Antibody Fv variants against an ACT domain-containing protein

An arginine on a strand of the target stood out in this site, because both the heavy and light chains of the starting antibody reached it. The target was an ACT domain-containing protein from Pseudonocardiaceae. All structures and binding outcomes here were computed, and none was measured.

Target sequence: MSLDVGSASYHIRSARPSFPARRRIATYFTGGVDGLLALSAALRQGGYRVQDLSVDVRDGVTEGSMVCTVLISDGGVEPLLDHLRALPPVVSSELL

Starting Fv: VH: QVQLVQSGAEVKKPGASVKVSCKGSGYTFRNYDIHWVRQAPGQRLEWIGEIFRGNLNAKYNQKFKGRVTLTVDISASTAYMELSSLRSEDTAVYYCARPRDDSGADIFGIWGQGTLVTVSS VL: DVVMTQSPLSLPVTPGEPASISCRSSQSVDFEGEYVFLNWYLQKPGQSPQLLIYGASYRDSGVPDRFSGSGSGTDFTLKISRVEAEDVGVYYCMQDLDLPFTFGQGTKVEIK

Folding the sequences together gives this model.
């Protein structure tokens, strides 16, 4: 599609290319280190390009958190969130 | 008009710190990352770091880790870069830059005018 | 760090003639076999850098069509089909795939 200004027709010009972008996802989980291992395995199995992880897991605290930065397309965000949310230790997972 | 306007030139002695500001206007400031890039005289451009639009976390080129701090004041639509323990090789023009759109891609479409920092040895 | 290497570093050109600038990366800057994380900037004398090309081949808004980019993987080319006086300056390639983001050395294009 294209936009042709000054003629009898208009075509919507192609959208700007949709490049993958760096997105941060916060995931809250139970199970301490075991929960973290499950999250990590899921990220590895899904082949996500993880640029960093920030993790808060403390002995005696029921819920831990992980903030990961992934290089991912718009269309990949909801599948990733769905995958993480489906893991048994996960309480919630949200795009920041 | 989308703009990034930086603070004026600075002259510093070795060991001092410098804080450069970068004020954005003409757009919704919090929707865009801010990157910092420097250029020493006659040298290539060098990425210093970014501050992420969503949670305002900073990421740094490891070359500068421990000496650079990136911050923002959202209410003032202003980003800051502070570089400490200055050396003569830190003499450079420091630029802030913003992505061309809000997709999250790191394609620097808007640049500040640059701030010359001179570290006299 | 991904090393970006430009060639030539100095490119004197007669106005109206073509120019070609090469950029090589020390590792692939392709993502998912589809996206190329390679950008070109022009820094005119005394000015801030300005975006010319992103994704190896897409011109930024307002960039004249005499500028074109191509390549994938580790080899990239910027071409100016007919150099004009306003095109003088230093051209930089940049990869934005891996942190830290890195630039080439620059290619100084000047009128001879």
């Amino acid at each position: 599609m294209s936009l042709d200004v000054g003629s009898a027709s208009y075509h919507i010009r192609s959208a700007r290319p949709s490049f993958p972008a760096r997105r941060r996802i916060a995931t809250y989980f139970t199970g301490g280190v075991d929960g973290l291992l499950a999250l990590s395995a899921a990220l590895r199995q899904g082949g996500y390009r993880v640029q960093d992880l920030s993790v808060d897991v403390r002995d005696g605290v029921t819920e831990g958190s992980m903030v990961c930065t992934v290089l991912i397309s718009d269309g990949g965000v909801e599948p990733l969130l769905d995958h993480l949310r489906a893991l048994p230790p996960v309480v919630s997972s949200e795009l920041l | 008009q989308v703009q990034l306007v930086q603070s004026g030139a600075e002259v510093k002695k070795p060991g001092a710190s410098v804080k450069v500001s970068c004020k954005g206007s003409g757009y919704t400031f919090r929707n865009y990352d801010i990157h910092w890039v420097r250029q020493a005289p006659g040298q290539r451009l060098e990425w210093i770091g970014e501050i992420f639009r969503g949670n305002l976390n900073a990421k740094y080129n490891q070359k500068f880790k421990g000496r650079v701090t990136l911050t923002v004041d959202i209410s003032a639509s202003t980003a800051y870069m502070e570089l400490s323990s200055l050396r003569s090789e830190d003499t450079a023009v420091y630029y802030c830059a913003r992505p061309r759109d809000d997709s999250g891609a790191d394609i620097f479409g808007i640049w500040g005018q640059g701030t010359l920092v001179t570290v006299s040895s | 760090d991904v090393v970006m290497t430009q060639s030539p570093l100095s490119l004197p050109v007669t106005p109206g003639e073509p120019a070609s600038i090469s950029c090589r990366s020390s590792q692939s800057v392709d993502f998912e076999g589809e996206y190329v994380f390679l950008n070109w900037y022009l820094q005119k004398p005394g000015q801030s850098p300005q975006l010319l090309i992103y994704g190896a081949s897409y011109r930024d808004s307002g960039v004249p069509d005499r500028f074109s980019g191509s390549g994938s993987g580790t080899d990239f080319t910027l071409k100016i089909s007919r150099v004009e006086a306003e095109d003088v300056g230093v051209y930089y390639c940049m990869q934005d795939l891996d942190l830290p983001f890195t630039f080439g050395q620059g290619t100084k294009v000047e009128i001879k």

Binder residues carry H: or L: for the heavy or light chain, and target residues have no prefix. Numbering is sequential along each chain and follows no antibody scheme.

That arginine, Arg22, formed a salt bridge with H:Asp106, lay against L:Phe101 and hydrogen-bonded to the backbone of CDR-L3. CDR-H2 met Arg24, Asp52 and Leu96, while the aromatic side chains of CDR-L1 covered a hydrophobic patch of Phe19, Pro20 and Leu71. The starting Fv was the first running best.

Variant 1. H:Asp106 to Phe with L:Leu99 to Ile left computed binding about the same. In CDR-H3, the phenylalanine gave up the salt bridge with Arg22 and leaned on Arg16, while the isoleucine in CDR-L3 only grazed Gln51. New contacts elsewhere, including a salt bridge from H:Asp33 to Arg24, may have offset the lost charge pair.

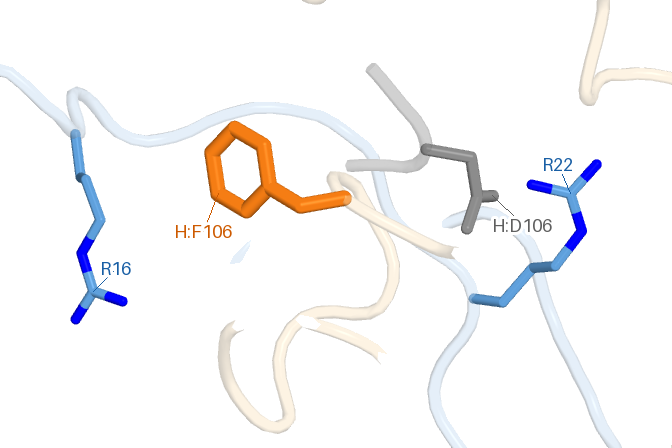
H:Asp106 to Phe is shown with Arg16 and Arg22, with the old side chain gray, the new one orange and target residues blue. Dashes in these pictures mark polar contacts in a single prediction; only those that persist from model to model count as bonds in the text.

Variant 2. H:Ala105 to Val made no clear difference to predicted binding. This CDR-H3 alanine had only brushed Phe19, Pro20 and Ala21, whereas the larger valine rested against Phe19 and Ala21. H:Asp33 also paired with Arg24. The contacts did not explain why these additions brought no gain.

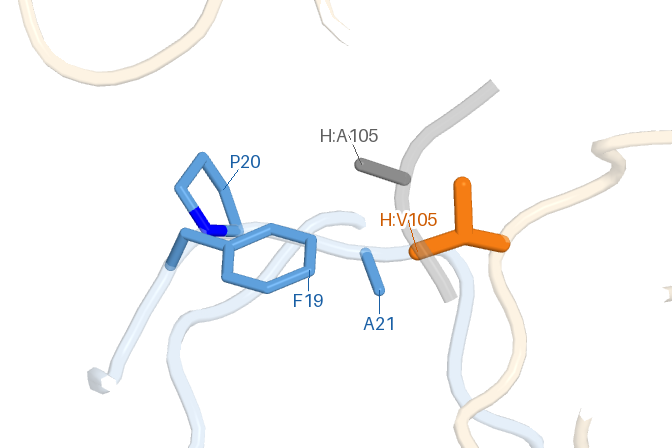
H:Ala105 to Val is shown beside target Phe19, Pro20 and Ala21.

Variant 3. With H:Asp101 to Glu and L:Tyr35 to Leu, computed binding went down. The CDR-H3 aspartate had formed a salt bridge with Arg16, and the CDR-L1 tyrosine had covered Phe19 and Pro20. The variant could not be placed reliably on the target. Either the longer acid or the missing ring could have been responsible.

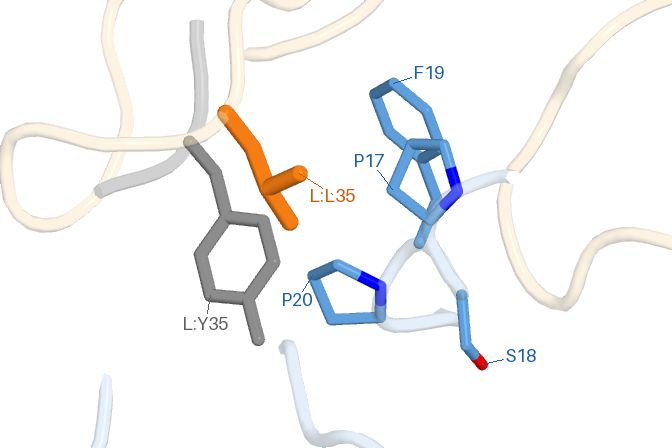
L:Tyr35 to Leu is shown with target Pro17, Ser18, Phe19 and Pro20.

Variant 4. L:Phe31 to Ile was expected to give a weaker binder. The CDR-L1 phenylalanine had spanned Pro20, Arg49 and Leu71, and no dependable pose emerged for its replacement. Since isoleucine is also nonpolar, this lone substitution suggested that the reach and flat face of the ring mattered beyond hydrophobicity.

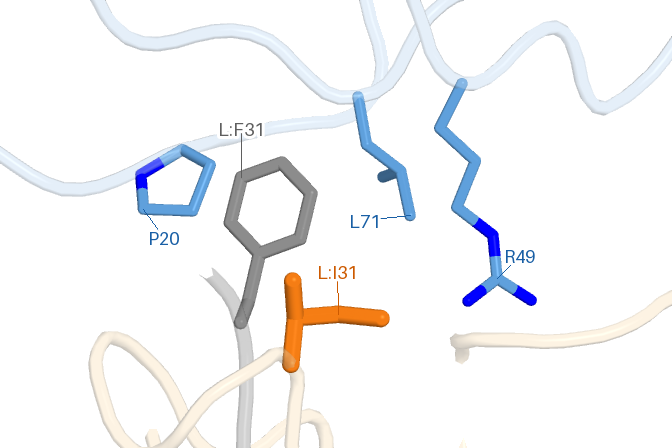
L:Phe31 to Ile is shown among target Pro20, Arg49 and Leu71.

Variant 5. After H:Asn55 to Arg and L:Tyr35 to Phe, computed binding held about level. The arginine in CDR-H2 lay against Leu96, as the asparagine had, and the phenylalanine kept the tyrosine's packing with Phe19 and Pro20. Elsewhere, H:Arg100 came near the similarly charged Arg16. The tyrosine hydroxyl appeared dispensable in this setting.

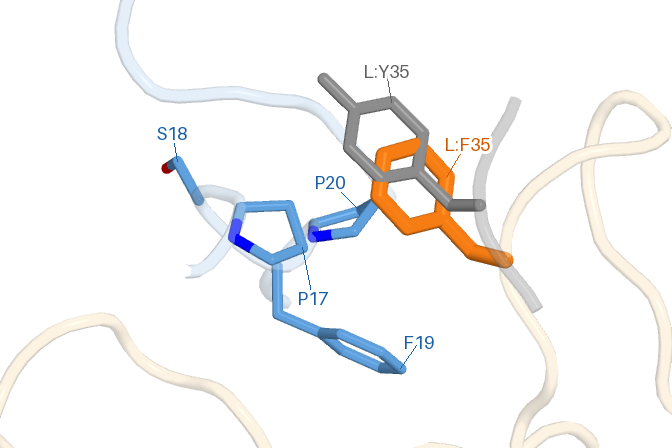
L:Tyr35 to Phe is drawn alongside target Pro17, Ser18, Phe19 and Pro20.

Variant 6. H:Asp106 to Ser together with L:Tyr35 to Leu lowered computed binding. These substitutions removed the charge that had paired with Arg22 and the ring over Phe19 and Pro20, and the resulting pose was too uncertain to interpret. Leucine at L:35 had now appeared in two variants predicted to be weaker, which cast suspicion on it, although it was never tested alone.

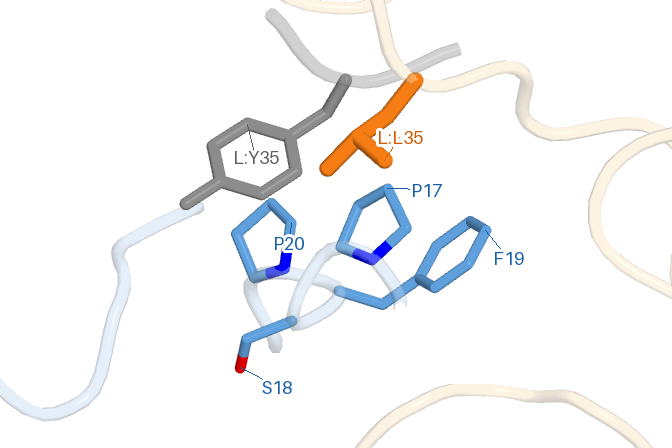
L:Tyr35 to Leu is drawn with the target stretch from Pro17 to Pro20.

Variant 7. Combining H:Asp106 to Gly with L:Phe37 to Asn sent computed binding sharply down. The aspartate had paired with Arg22, and the CDR-L1 phenylalanine had sat against Phe19, Pro20 and Leu71. No trustworthy complex was predicted. A polar amide probably suited that hydrophobic patch poorly, and glycine may have loosened CDR-H3, but the effects could not be separated.

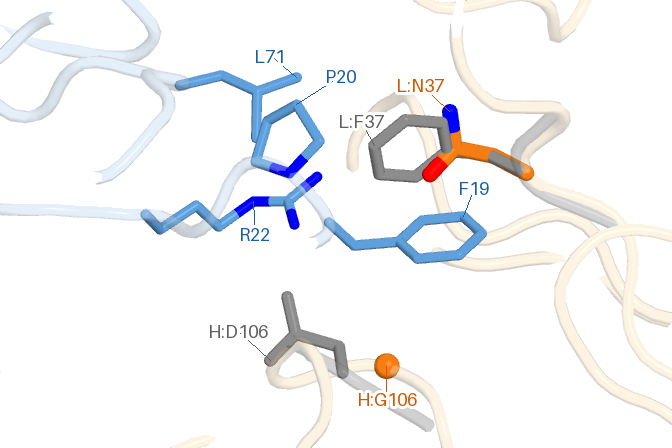
L:Phe37 to Asn and H:Asp106 to Gly are shown with target Phe19, Pro20, Arg22 and Leu71, with the variant laid onto the earlier design's pose.

Variant 8. L:Phe37 to Ile left predicted binding essentially unchanged. Isoleucine kept the contact with Pro20 but lost those with Phe19 and Leu71, while H:Ser103 gained a backbone hydrogen bond to Arg23. The position apparently did not require a ring, though the new bond may have compensated for the reduced packing.

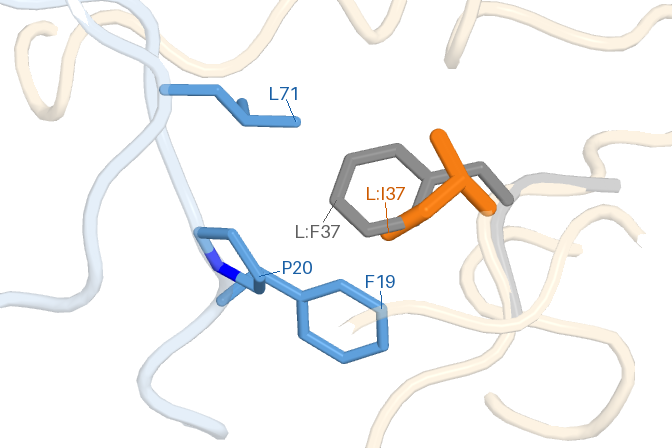
L:Phe37 to Ile is shown with target Phe19, Pro20 and Leu71.

Variant 9. The L:Val36 to Thr variant was expected to bind about as well as the running best. The CDR-L1 valine had only skimmed Phe19, and threonine made no consistent target contact. Elsewhere, L:Tyr58 picked up Phe19. A side chain so marginal to the interface could plausibly accept a polar group of similar size.

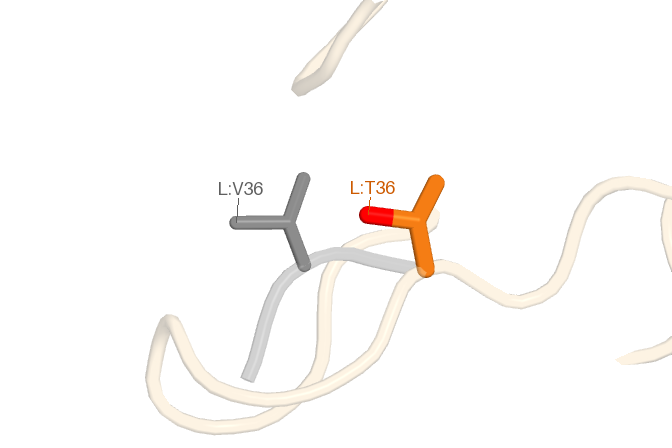
L:Val36 to Thr is shown with no target residue close enough to be drawn.

Variant 10. With H:Asp106 to Tyr and L:Tyr54 to Phe, computed binding stayed roughly where it was. The new tyrosine packed against Arg22 in place of the salt bridge, and framework position L:54 exchanged its contact with Pro17 for a glancing one with Arg16. H:Asp33 paired with Arg24, and L:Leu99 settled against Gln51. The charge at H:106 again seemed replaceable when other contacts formed.

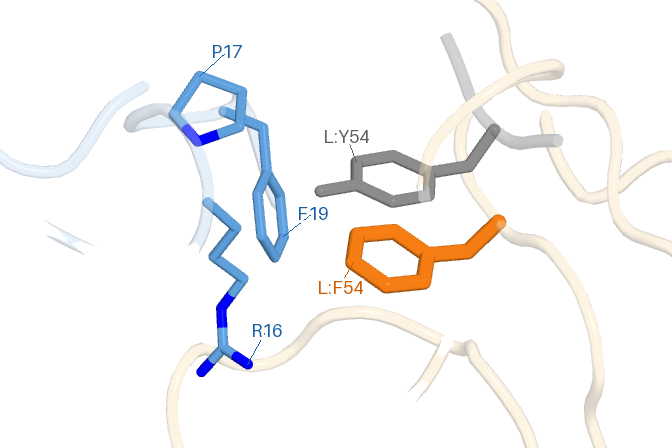
L:Tyr54 to Phe is drawn near target Arg16, Pro17 and Phe19.

Variant 11. L:Tyr58 to Asn had no appreciable effect on computed binding. The CDR-L2 tyrosine had rested on Pro17, whereas the shorter asparagine had no lasting contact with the target. That packing probably contributed little.

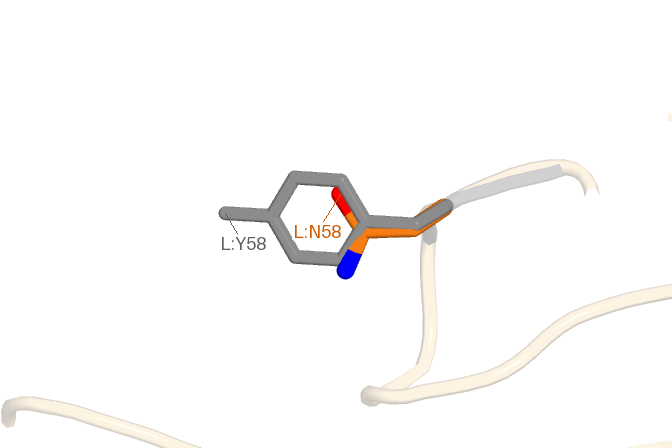
L:Tyr58 to Asn is shown with the old binder laid onto the new pose and no target residue near enough to be drawn.

Variant 12. For L:Tyr58 to Ile, predicted binding was on a par with the running best. Isoleucine preserved the Pro17 contact, H:Asp33 formed a salt bridge with Arg24, and H:Ser103 made a backbone hydrogen bond to Arg23. Aromatic, polar and aliphatic side chains had all fared alike here, suggesting a permissive position.

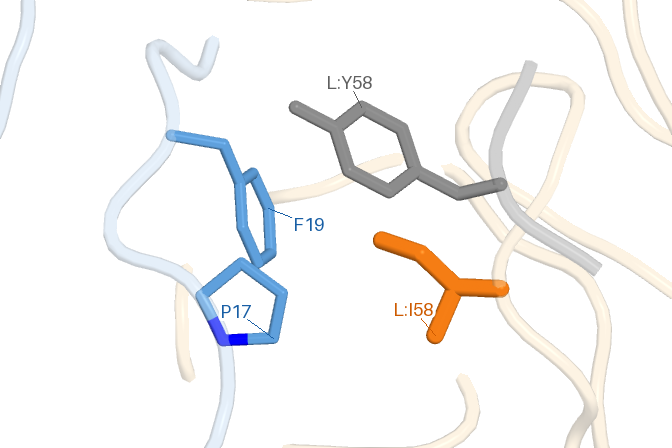
L:Tyr58 to Ile is shown beside target Pro17 and Phe19.

Variant 13. L:Phe101 to Trp moved computed binding neither clearly up nor down. Both rings lay against Arg22 from CDR-L3. Aromatic faces generally suit the flat, charged end of arginine, and phenylalanine seemingly supplied enough surface already.

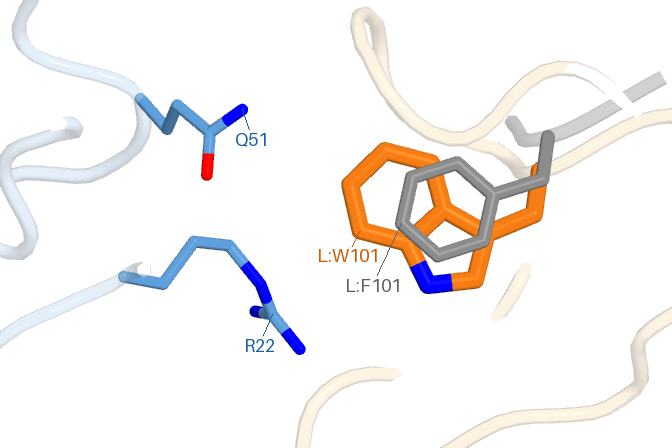
L:Phe101 to Trp is shown with target Arg22 and Gln51.

Variant 14. The variant carrying H:Phe52 to Leu and L:Leu99 to Val was expected to be a weaker binder. The CDR-H2 phenylalanine had packed against Arg24, while the CDR-L3 leucine had only just reached Arg22 and Gln51. The new pose was unreliable. Losing a ring beside an arginine was a plausible cause, but shortening L:99 could also have contributed.

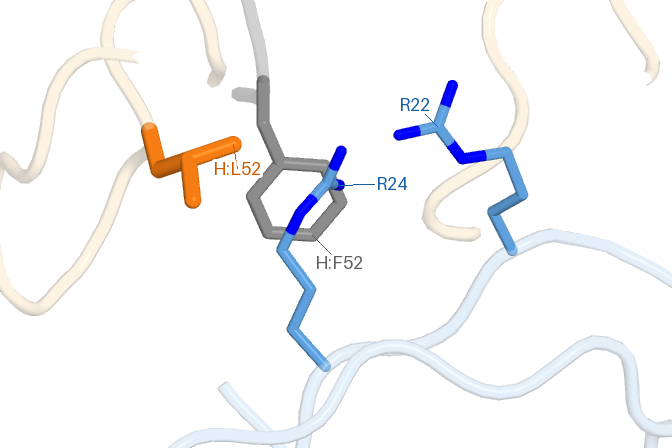
H:Phe52 to Leu is drawn with target Arg22 and Arg24.

Variant 15. With L:Leu99 to Tyr, computed binding went up by a large margin. Where leucine had grazed Arg22 and Gln51, tyrosine packed against Arg22. H:Gly104 also gained a backbone-to-backbone hydrogen bond with that arginine, and L:Tyr58 met Arg16. The ring probably offered a broader surface and a cation–π attraction, perhaps steadying Arg22 against CDR-H3. This variant replaced the starting Fv as the running best.

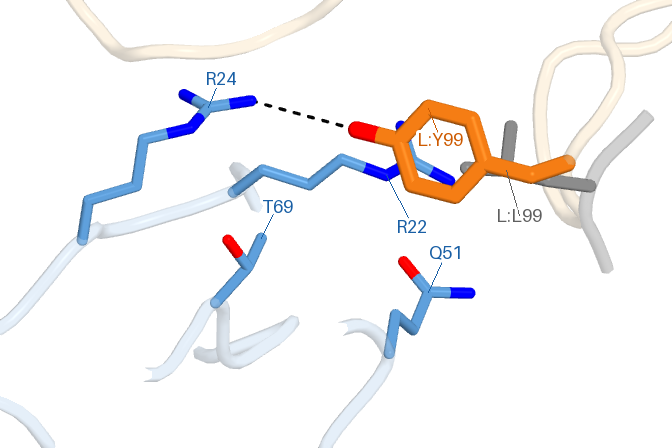
L:Leu99 to Tyr is shown among target Arg22, Arg24, Gln51 and Thr69.

Variant 16. Adding H:Asn57 to Tyr and L:Phe37 to Leu raised computed binding. The CDR-H2 asparagine had made no consistent contact, but tyrosine lay against Arg24 and Asp52 and hydrogen-bonded to Asp52. The leucine held Phe19 and Leu71 without Pro20. The pose shifted, bringing H:Ile107 onto Phe19 and L:Phe31 onto Ile72, and parting H:Arg53 from the like charge of Arg23. H:Asn55 left Leu96, and L:Tyr58 left Arg16. The gain could have come from either substitution or both, and both were carried forward in the new running best.

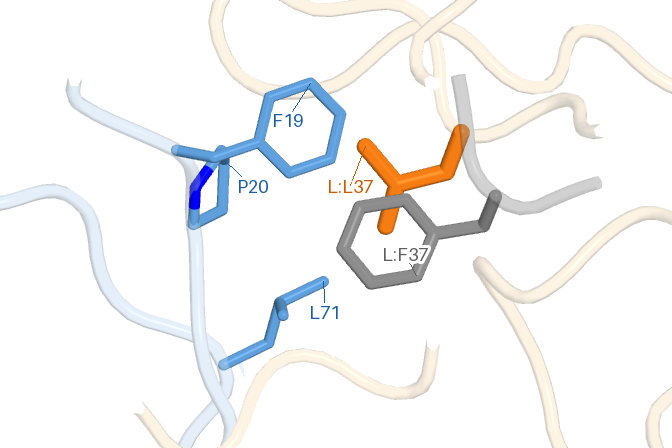
L:Phe37 to Leu is drawn beside target Phe19, Pro20 and Leu71.

Variant 17. L:Tyr35 to His left computed binding much as it was. In the running best, the tyrosine had touched Phe19, Pro20 and Ser73, and histidine retained only Pro20. Taken with the phenylalanine and leucine variants, this suggested that a flat ring mattered more than its exact identity. The tyrosine was kept.

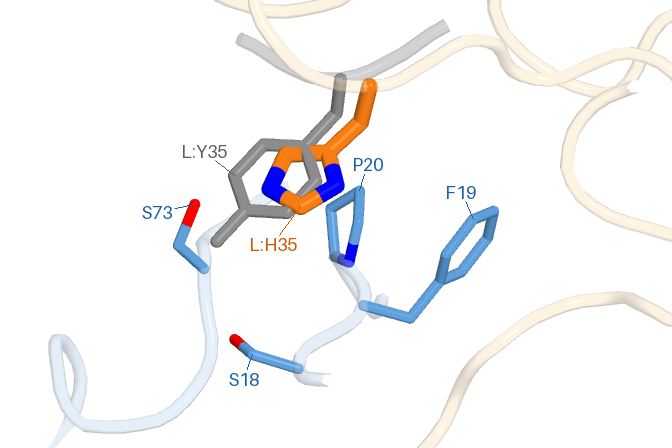
L:Tyr35 to His is shown with target Ser18, Phe19, Pro20 and Ser73.

Variant 18. H:Asn55 to Asp was expected to make a stronger binder. The asparagine no longer had a steady partner, whereas aspartate formed a salt bridge with Arg24 and regained Leu96. H:Phe52 also reached Thr69 and H:Lys59 packed against Asp52, although H:Arg53 again approached Arg23. Because the substitution added charge with little change in size, attraction to Arg24 was the likely benefit. Arginine here had shown no evident penalty in variant 5, so the effect of charge may have depended on pose or side-chain length. This variant became the running best.

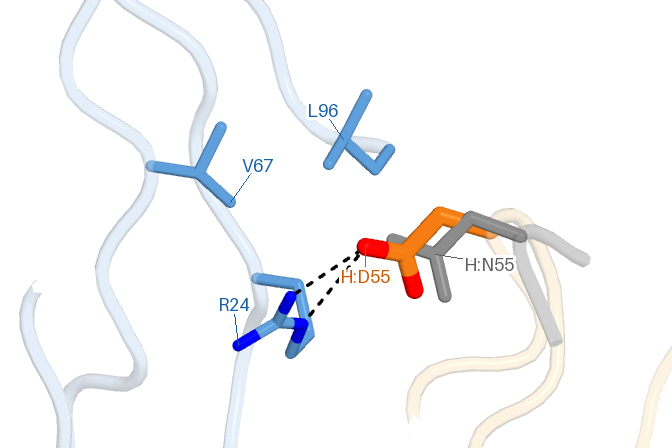
H:Asn55 to Asp is shown near target Arg24, Val67 and Leu96.

The best design overall was variant 18, which combined L:Leu99 to Tyr, H:Asn57 to Tyr, L:Phe37 to Leu and H:Asn55 to Asp. It was expected to be a far stronger binder than the starting Fv, and its interface was predicted with confidence.

Final Fv: VH: QVQLVQSGAEVKKPGASVKVSCKGSGYTFRNYDIHWVRQAPGQRLEWIGEIFRGDLYAKYNQKFKGRVTLTVDISASTAYMELSSLRSEDTAVYYCARPRDDSGADIFGIWGQGTLVTVSS VL: DVVMTQSPLSLPVTPGEPASISCRSSQSVDFEGEYVLLNWYLQKPGQSPQLLIYGASYRDSGVPDRFSGSGSGTDFTLKISRVEAEDVGVYYCMQDLDYPFTFGQGTKVEIK

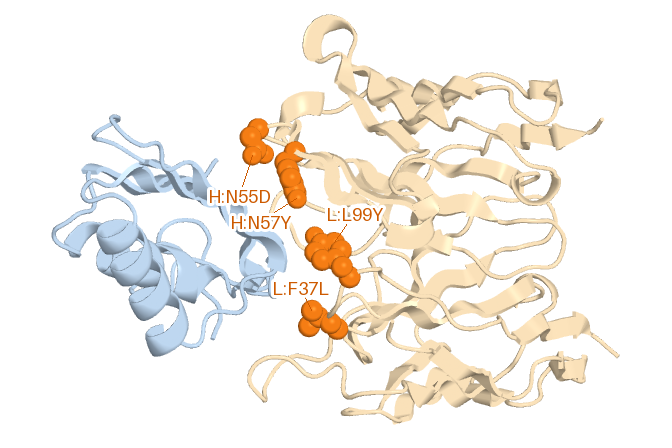
The whole final complex is shown with the target pale blue, the binder pale orange and the side chains that differ from the start as orange spheres.

The predictions favored a binder that surrounded the target's strand arginines with aromatic rings and well-placed acids. At Arg22, tyrosine at L:99 gave the clearest gain, alongside phenylalanine or tryptophan at L:101 and backbone hydrogen bonds from H:Gly104, L:Asp96 and L:Leu97. H:Asp106 added a salt bridge, though aromatic replacements were tolerated in paired substitutions. Around Arg24 and Asp52, the favored arrangement was an acid at H:55, rings at H:52 and H:57, and lysine at H:59, with the caveat that H:Tyr57 was never tested alone. L:Asp98 paired with Arg49 but was not varied.

Over Phe19, Pro20 and Leu71, the predictions favored phenylalanine at L:31, a ring at L:35 and a nonpolar side chain at L:37. They argued against isoleucine at L:31 and, less certainly because those variants carried two substitutions, against leucine at L:35 or H:52, asparagine at L:37 and very small residues at H:106. The substitutions tried at L:36, L:54, L:58 and H:105 made little difference to computed binding, even when they added contacts.